Scientist: What surface does this nanobody cover on its target, the ACB domain-containing protein from Florenciella sp. virus SA2? Here are the sequences, numbered sequentially rather than by an antibody scheme.

Target: MNKSNLENKFDMSCMLIKTLVRPPSDKDLLYLYGMYKQATIGNCNDVEPSKFNMKQHAKWEAWSMKKDIHKSVAMAFYIAKVDEIFVALNKR

Starting binder: EVKLVESGGGLVQPGGSLRLSCAASGSNSRFFIMGWYRQTPGKQRDLVADINSFRRTNYGDSVKGRFTISRDNTKNTVYLQMNSLKPEDTAVYYCYGDDLFDGEYWGQGTQVTVSS

Computed backbone of the complex, before any changes:
């Protein structure tokens, strides 16, 4: 079964973001993480971690806030954010 | 290679103050979380304070109201202002940094001694 055009673009965007020498901001990284999890798994069903575990909580929150976004829409949002990051780098 | 370098430890009398600093050195070191743990001999490291890149903070119960953590994201540096020091605050203080997807990094530790 062939992947859709959207799925191919999503896979490419995941590969492209890993090519960056300087990582995106933490805000952008959390946005991408949340959309990636929503696109690949769907709604977060994990129990909210303790707020003292700030890394795990930030990741859980980023995913949980994408609740009910359809997987295909989450893919589109992920692709758009990666494009935005690369456009910003090209403007210098 | 990323290194965490602490400074500001030393000997201080009860009621005194110290300011600890920890700078991440190495190419483009940036951490989501930076903070401080402390350890006395024979015990586990305990959280003193940490702060994320959005400046949300945690404090250990025994230091709330007396210690203030802050960070300078442009210098990749975390600071711990320690006021109203007590003998119970005597420990080795370890800087740490943690990134969203990478592992933890620890400093070598700096001794803080609160004694008359």
């Amino acid at each position: 079964m062939n992947k859709s055009n959207l799925e191919n673009k999503f896979d490419m965007s995941c590969m492209l973001i890993k090519t960056l020498v300087r990582p995106p901001s933490d805000k952008d990284l959390l946005y991408l993480y949340g959309m990636y999890k929503q696109a690949t798994i769907g709604n977060c069903n994990d129990v909210e971690p303790s707020k003292f575990n700030m890394k795990q909580h930030a990741k859980w929150e980023a995913w949980s806030m994408k609740k009910d976004i359809h997987k295909s829409v989450a893919m589109a949002f992920y692709i758009a954010k990666v494009d935005e990051i690369f456009v910003a780098l090209n403007k210098r | 290679e990323v290194k965490l370098v602490e400074s500001g430890g030393g000997l201080v009398q009860p009621g005194g103050s110290l300011r600890l600093s920890c700078a991440a050195s190495g190419s483009n070191s940036r951490f989501f979380i930076m903070g401080w743990y402390r350890q006395t001999p024979g015990k586990q490291r305990d959280l003193v304070a940490d702060i994320n890149s959005f400046r949300r903070t945690n404090y250990g119960d025994s230091v709330k109201g007396r210690f203030t953590i802050s960070r300078d994201n442009t210098k990749n540096t975390v600071y711990l202002q320690m006021n109203s020091l007590k003998p119970e605050d005597t420990a080795v203080y370890y800087c740490y940094g943690d990134d969203l997807f990478d592992g933890e990094y620890w400093g070598q530790g700096t001794q803080v001694t609160v004694s008359s």

Colleague: It covers two helical stretches of the target, one bearing Asp26, Lys27, Leu29 and Leu30, the other Met54, Lys55, Ala58 and Lys59, plus the adjoining loops around Pro24 and Phe52. All structures and binding effects here are computed, not measured. Each variant is compared with the reference, the best design so far.

Scientist: Does p.Phe54Ser + p.Asp99Glu, in CDR2 and CDR3, weaken binding?

Colleague: Yes, the prediction is much weaker, with no reliable pose. The binder's Phe54 lies against the target's Asp26, Lys27 and Leu30, a surface serine is probably too small to cover. Glutamate also keeps a negative charge near Asp26. Either edit could be responsible.

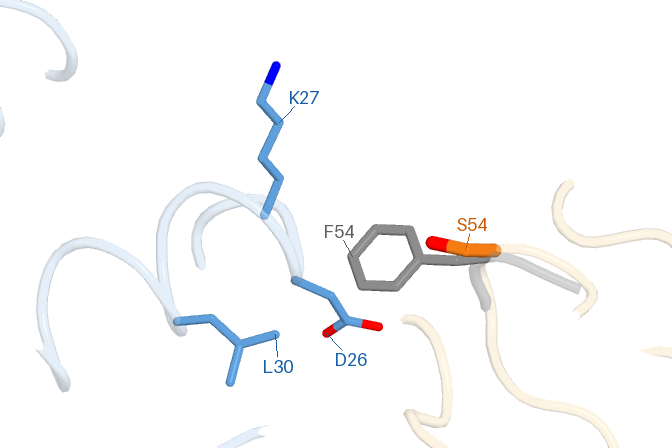
The p.Phe54Ser edit, overlaid on the earlier pose by target Asp26, Lys27 and Leu30, with the old side chain gray, the new orange and target residues blue. Dashes in these pictures mark polar contacts in a single prediction; some don't hold up in repeat predictions, and the text doesn't count them.

Scientist: Does p.Ser53Asn + p.Phe54Glu, both in CDR2, strengthen the hold?

Colleague: No, predicted binding gets weaker, and the pose is uncertain. The binder's Ser53 hydrogen-bonds to the target's Asp26. Asparagine may not fit that bond, while glutamate replaces a ring with an acid beside Asp26. Their effects can't be separated.

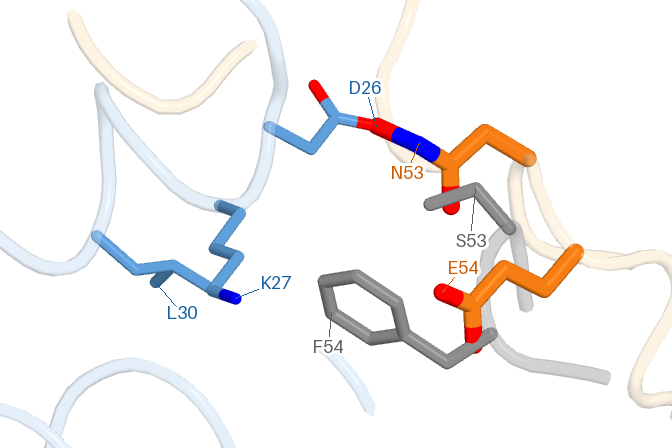
The edits p.Ser53Asn + p.Phe54Glu, with target Asp26, Lys27 and Leu30.

Scientist: Is p.Arg30Asn + p.Ile33Val, in CDR1, favourable?

Colleague: No, it is predicted to be very unfavourable, with no dependable pose. The binder's Arg30 forms a salt bridge with the target's Asp26 and a hydrogen bond to its Pro24 backbone; asparagine lacks that charge and reach. Valine also trims Ile33, which rests on the target's Met54 and Lys55, so the cause is unresolved.

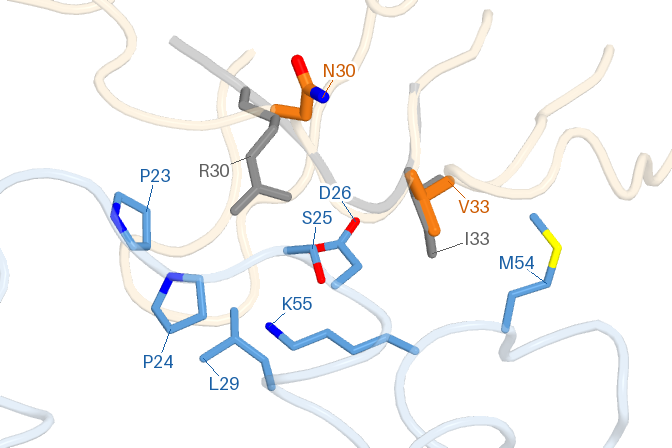
The edits p.Arg30Asn + p.Ile33Val, overlaid on the earlier pose near target Pro24, Asp26, Met54 and Lys55.

Scientist: Would p.Arg30Met + p.Leu100Val, in CDR1 and CDR3, hurt?

Colleague: Yes, it's predicted to hurt badly, and no convincing pose emerges. Methionine is long but cannot form arginine's salt bridge. The binder's Leu100 nestles against the target's Asp26, Leu29, Leu30 and Lys59, and the shorter valine may fall short. Both could contribute.

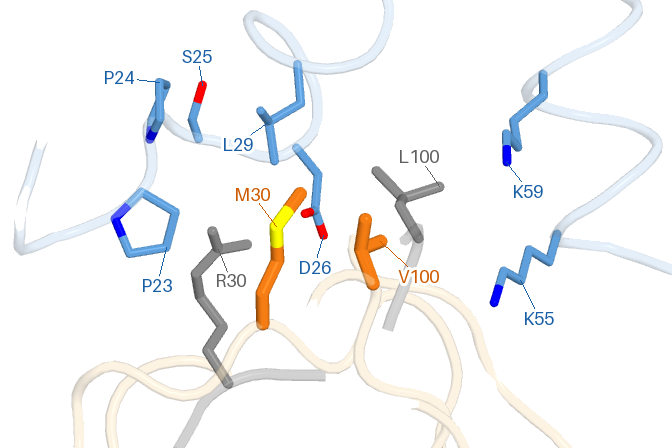
The edits p.Arg30Met + p.Leu100Val, overlaid on the earlier pose near target Pro24, Asp26, Leu29 and Lys59.

Scientist: How does binding shift, if at all, with p.Leu100Asp?

Colleague: The prediction shifts far downward, leaving no trustworthy pose. Aspartate would put a charge against the target's two leucines and beside its Asp26, so this position probably needs a hydrophobic side chain.

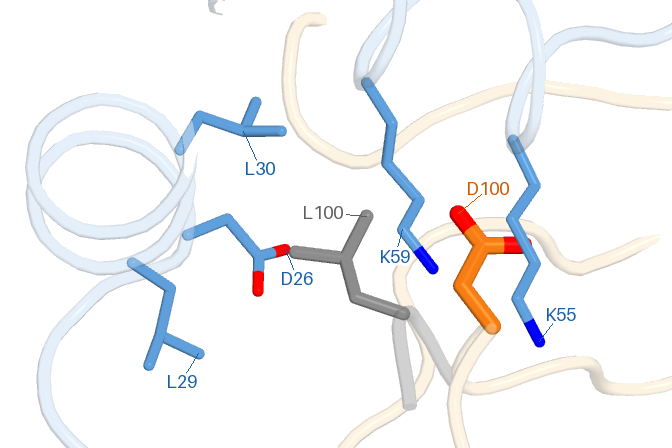
The p.Leu100Asp edit, overlaid on the earlier pose by target Asp26, Leu29, Leu30 and Lys59.

Scientist: Does p.Asp99Asn, in CDR3, weaken binding?

Colleague: No, it is predicted to strengthen it, and this variant becomes the reference. The binder's Asp99 sits close to the target's Asp26, like charge against like. Asparagine has a similar shape and keeps the backbone hydrogen bond to the target's Lys55, so the gain probably comes from relieved repulsion.

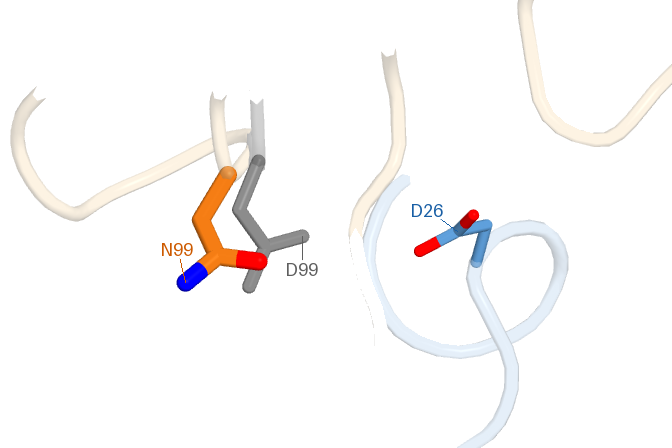
The p.Asp99Asn edit, with target Asp26.

Scientist: Does p.Arg30Val strengthen the hold?

Colleague: No, modelled binding gets far weaker, and the pose is unreliable. In this reference, the binder's Arg30 hydrogen-bonds to the backbone of the target's Pro23. Valine's side chain cannot do that, and the lone edit suggests arginine matters in its own right.

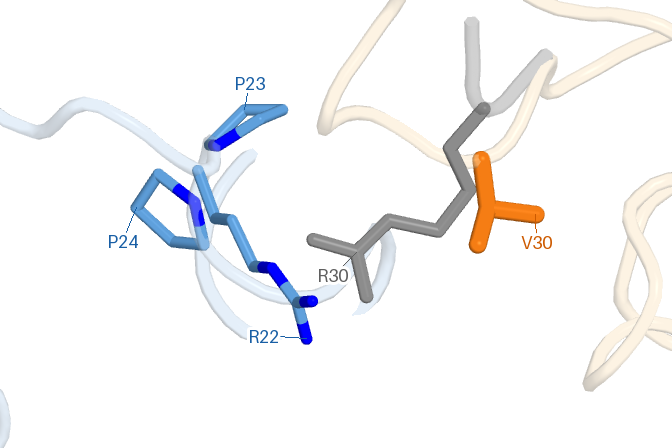
The p.Arg30Val edit, overlaid on the earlier pose by target Arg22, Pro23 and Pro24.

Scientist: Is p.Asp98Arg, in CDR3, a favourable change?

Colleague: No, it is computed to be strongly unfavourable, without a credible pose. The binder's Asp98 forms a salt bridge with the target's Lys55, and reversing the charge presumably turns attraction into repulsion. Neighbouring acids can thus play opposite roles, depending on what each faces.

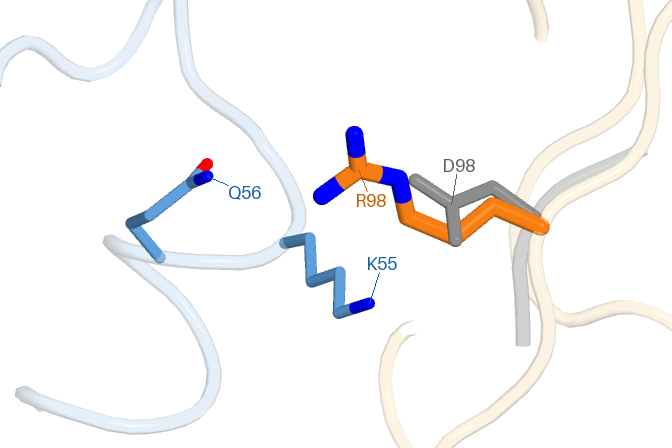
The p.Asp98Arg edit, overlaid on the earlier pose by target Lys55 and Gln56.

Scientist: Would p.Phe54Ser hurt on its own?

Colleague: Yes, it's predicted to hurt greatly, again leaving the pose in doubt. Losing the ring's cover over the target's Asp26, Lys27 and Leu30 seems enough to explain the first variant, though glutamate's effect there stays unknown.

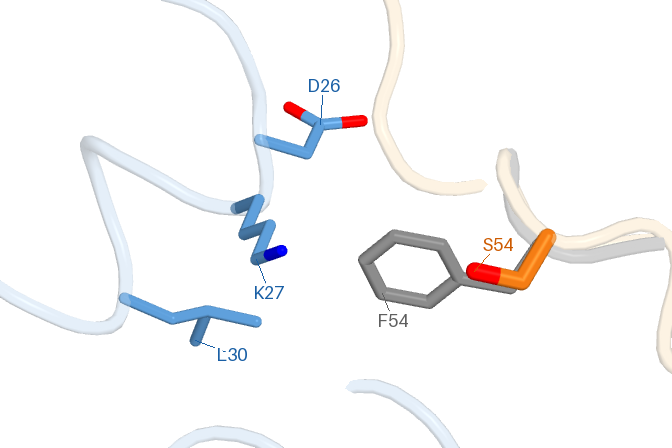
The p.Phe54Ser edit, overlaid on the earlier pose by target Asp26, Lys27 and Leu30.

Scientist: How does binding shift with p.Asn28Trp + p.Arg56Ile, in CDR1 and CDR2?

Colleague: It shifts sharply downward in the prediction, with no settled pose. The binder's Asn28 touches the target's Pro23, and its Arg56 lies along the target's Met54. Tryptophan may crowd the loop, or isoleucine may poorly replace a long, flexible cation; neither is isolated.

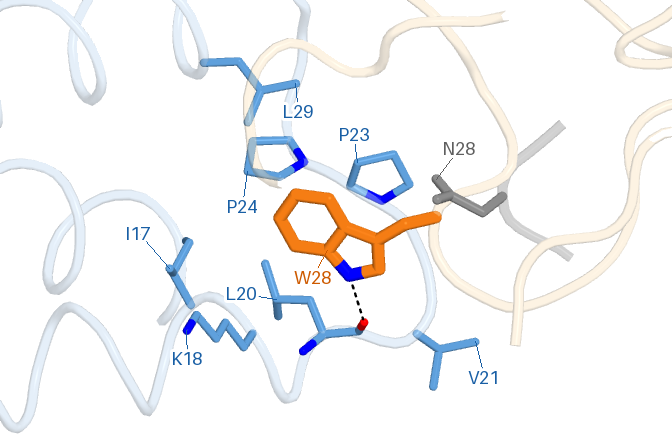
The p.Asn28Trp edit, with target residues including Val21, Pro23 and Pro24.

Scientist: Does p.Phe32Pro, in CDR1, weaken binding?

Colleague: Yes, severely in the model, which gives no firm pose. The binder's Phe32 spans both target helices, touching Asp26, Lys55 and Ala58. Proline removes that broad ring and may also distort the loop.

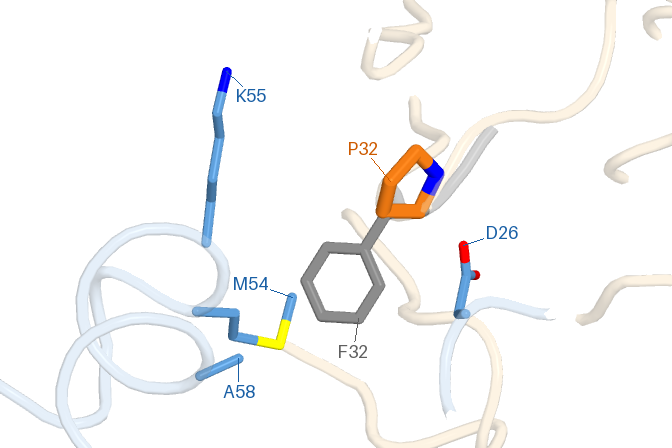
The p.Phe32Pro edit, overlaid on the earlier pose by target Asp26, Met54, Lys55 and Ala58.

Scientist: Does p.Asp50Asn + p.Arg56Lys, in CDR2, strengthen the hold?

Colleague: Yes, predicted binding strengthens, and both edits enter the reference. The binder's Asn50 contacts the target's Met54 as aspartate does, while Lys56 only grazes it, less than arginine. A neutral amide may sit more comfortably beside methionine, but the contacts don't explain the gain, and neither edit can take the credit alone.

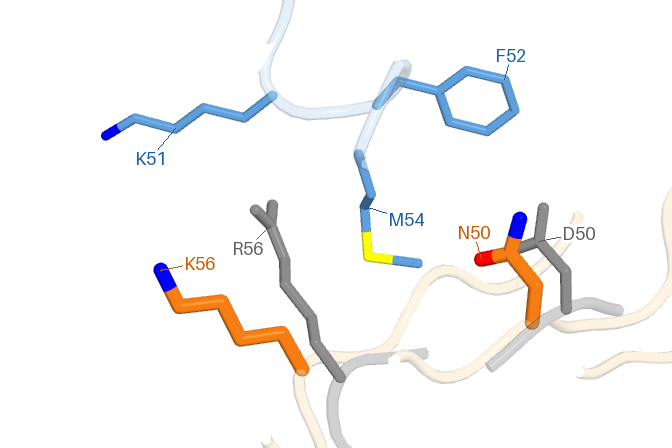
The edits p.Asp50Asn + p.Arg56Lys, with target Lys51, Phe52 and Met54.

Scientist: Is p.Arg30Tyr favourable?

Colleague: No, the prediction is unfavourable. Here the binder's Arg30 bonds to the target's Pro23 and Pro24 backbone and pairs with Asp26, whereas tyrosine makes no lasting contact. Size alone apparently cannot replace a positive group that donates several hydrogen bonds.

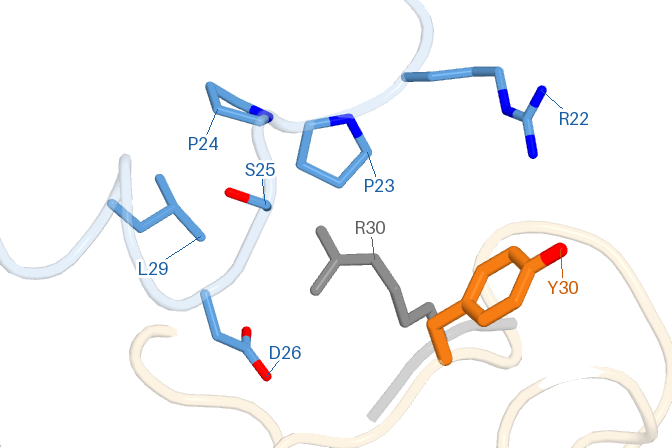
The p.Arg30Tyr edit, with target residues including Pro23, Pro24 and Asp26.

Scientist: Would p.Ile33Val hurt by itself?

Colleague: No, it's expected to help, and it joins the reference. Valine keeps the contact with the target's Met54 but gives up Lys55. The binder's Asn50 and Asn58 gain hydrogen bonds to the target backbone at Phe52 and Lys51 respectively, while its Leu100 loses a backbone bond to Lys59. The smaller side chain may let CDR2 settle closer. This points to p.Arg30Asn as the trouble in the earlier pair, although the background differs.

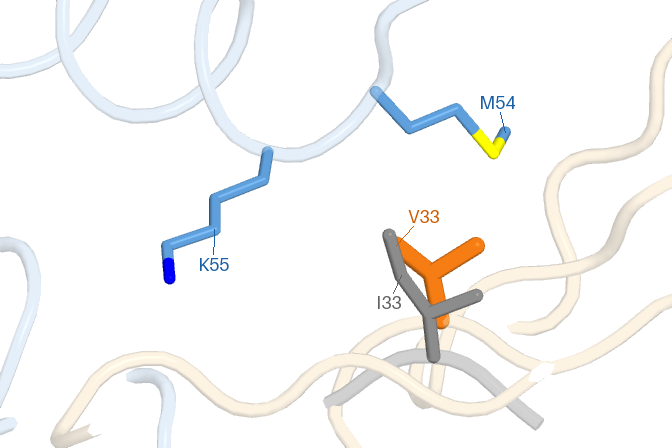
The p.Ile33Val edit, with target Met54 and Lys55.

Scientist: How does binding shift with p.Asn28Asp?

Colleague: It doesn't shift appreciably in the prediction, so the reference stays. The binder's Asn28 just brushes the target's Pro23, while aspartate forms a salt bridge with the target's Arg22. An exposed ion pair may barely repay the cost of shedding water.

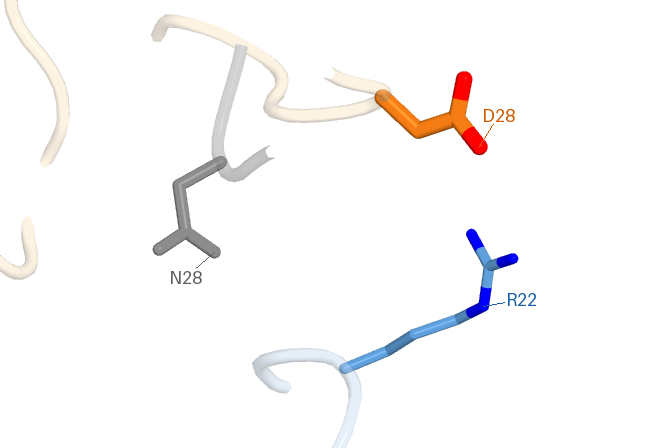
The p.Asn28Asp edit by target Arg22, with the old binder overlaid on the new pose.

Scientist: Does p.Asn28Asp + p.Phe101Leu, in CDR1 and CDR3, weaken binding?

Colleague: No, predicted binding looks unaffected. Asp28 now has no stable partner, which casts doubt on that salt bridge. The binder's Leu101 keeps phenylalanine's contact with the target's Leu29 and adds Pro23, but Arg30 loses its bond to Pro23, perhaps an even trade.

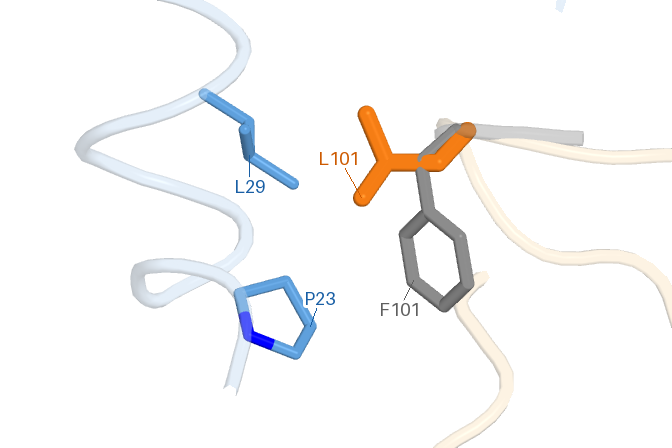
The p.Phe101Leu edit, with target Pro23 and Leu29.

Scientist: Does p.Asn28Asp + p.Phe31Leu, in CDR1, strengthen the hold?

Colleague: No, modelled binding stays roughly where it is. Asp28 skims the target's Pro23 as asparagine does, and leucine gives up the binder's faint contact between Phe31 and the target's Asp26. Both positions seem peripheral.

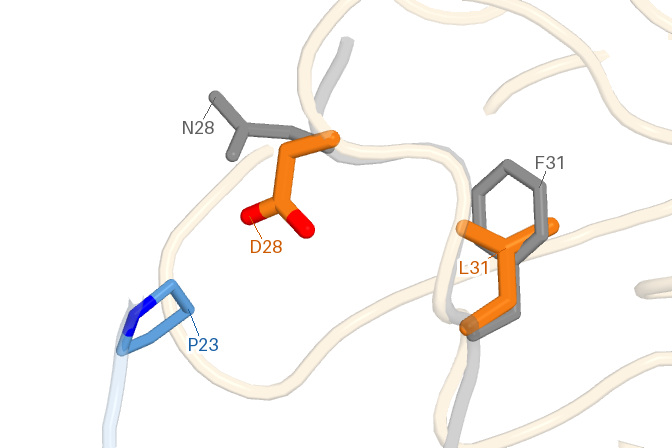
The edits p.Asn28Asp + p.Phe31Leu, with target Pro23.

Scientist: Is p.Ser53Val + p.Phe101Trp, in CDR2 and CDR3, favourable?

Colleague: No, it is predicted to be highly unfavourable. Valine cannot make serine's hydrogen bond to the target's Asp26. Tryptophan adds the target's Pro23 and Pro24 to Leu29, and the binder's Leu100 gains contact with Lys55. However, its Phe54 loses Asp26 and Leu30, and its Arg30 loses the Pro23 bond. The missing hydroxyl, the larger ring or both may unseat the interface.

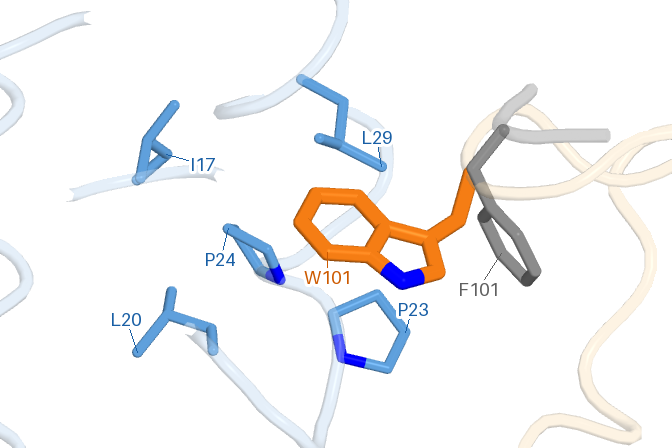
The p.Phe101Trp edit, with target residues including Pro23, Pro24 and Leu29.

Scientist: Would p.Phe101Leu hurt alone?

Colleague: No, the prediction shows no real effect, and the reference stays. Leucine again touches the target's Pro23 and Leu29 while the binder's Arg30 loses its Pro23 bond. Hydrophobic contact seems sufficient here without a ring.

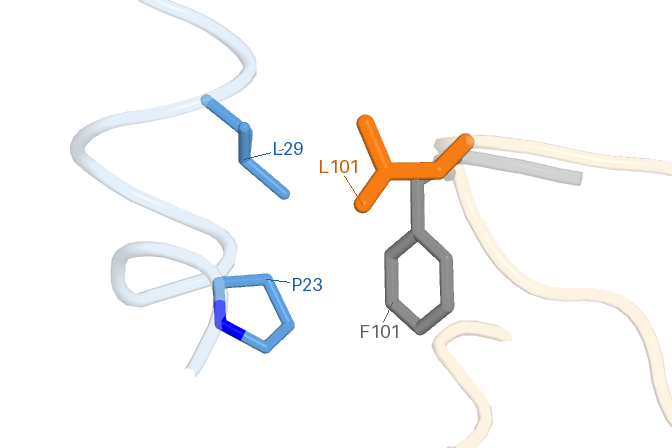
The p.Phe101Leu edit, with target Pro23 and Leu29.

Scientist: Which design comes out best overall?

Colleague: The one carrying p.Ile33Val + p.Asp50Asn + p.Arg56Lys + p.Asp99Asn. It is predicted to bind far better than the start, with moderate confidence in the modelled interface.

Final binder: EVKLVESGGGLVQPGGSLRLSCAASGSNSRFFVMGWYRQTPGKQRDLVANINSFRKTNYGDSVKGRFTISRDNTKNTVYLQMNSLKPEDTAVYYCYGDNLFDGEYWGQGTQVTVSS

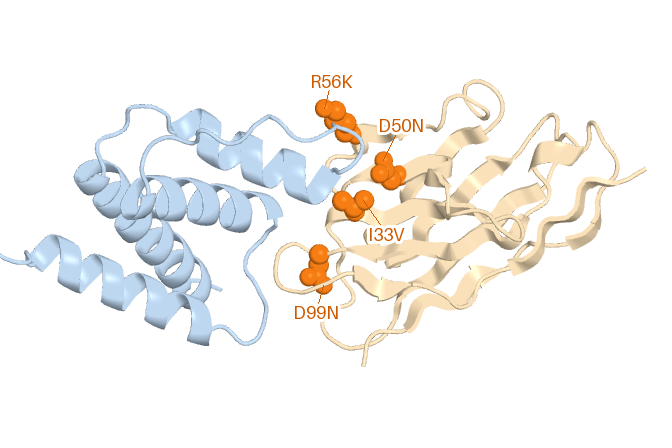
The final complex, with the target pale blue, the binder pale orange and side chains differing from the start as orange spheres.

Scientist: So what does this target want from a binder?

Colleague: The predictions favour matching its charges locally: the binder's Arg30 and Ser53 for the target's Asp26, a neutral Asn99 nearby, and Asp98 facing the target's Lys55. They favour substantial hydrophobic side chains, the binder's Phe32, Phe54 and Leu100, over the helices, with phenylalanine or leucine at 101. Near the target's Met54, they prefer a compact Val33, with Asn50 and Lys56 supported only as a pair. They argue against replacing Arg30 with an uncharged residue, putting serine at 54 or proline at 32, placing acids at 99 or 100, or making 98 positive. Extra contacts at the rim bring no predicted gain in these variants, so preserving the central ones comes first.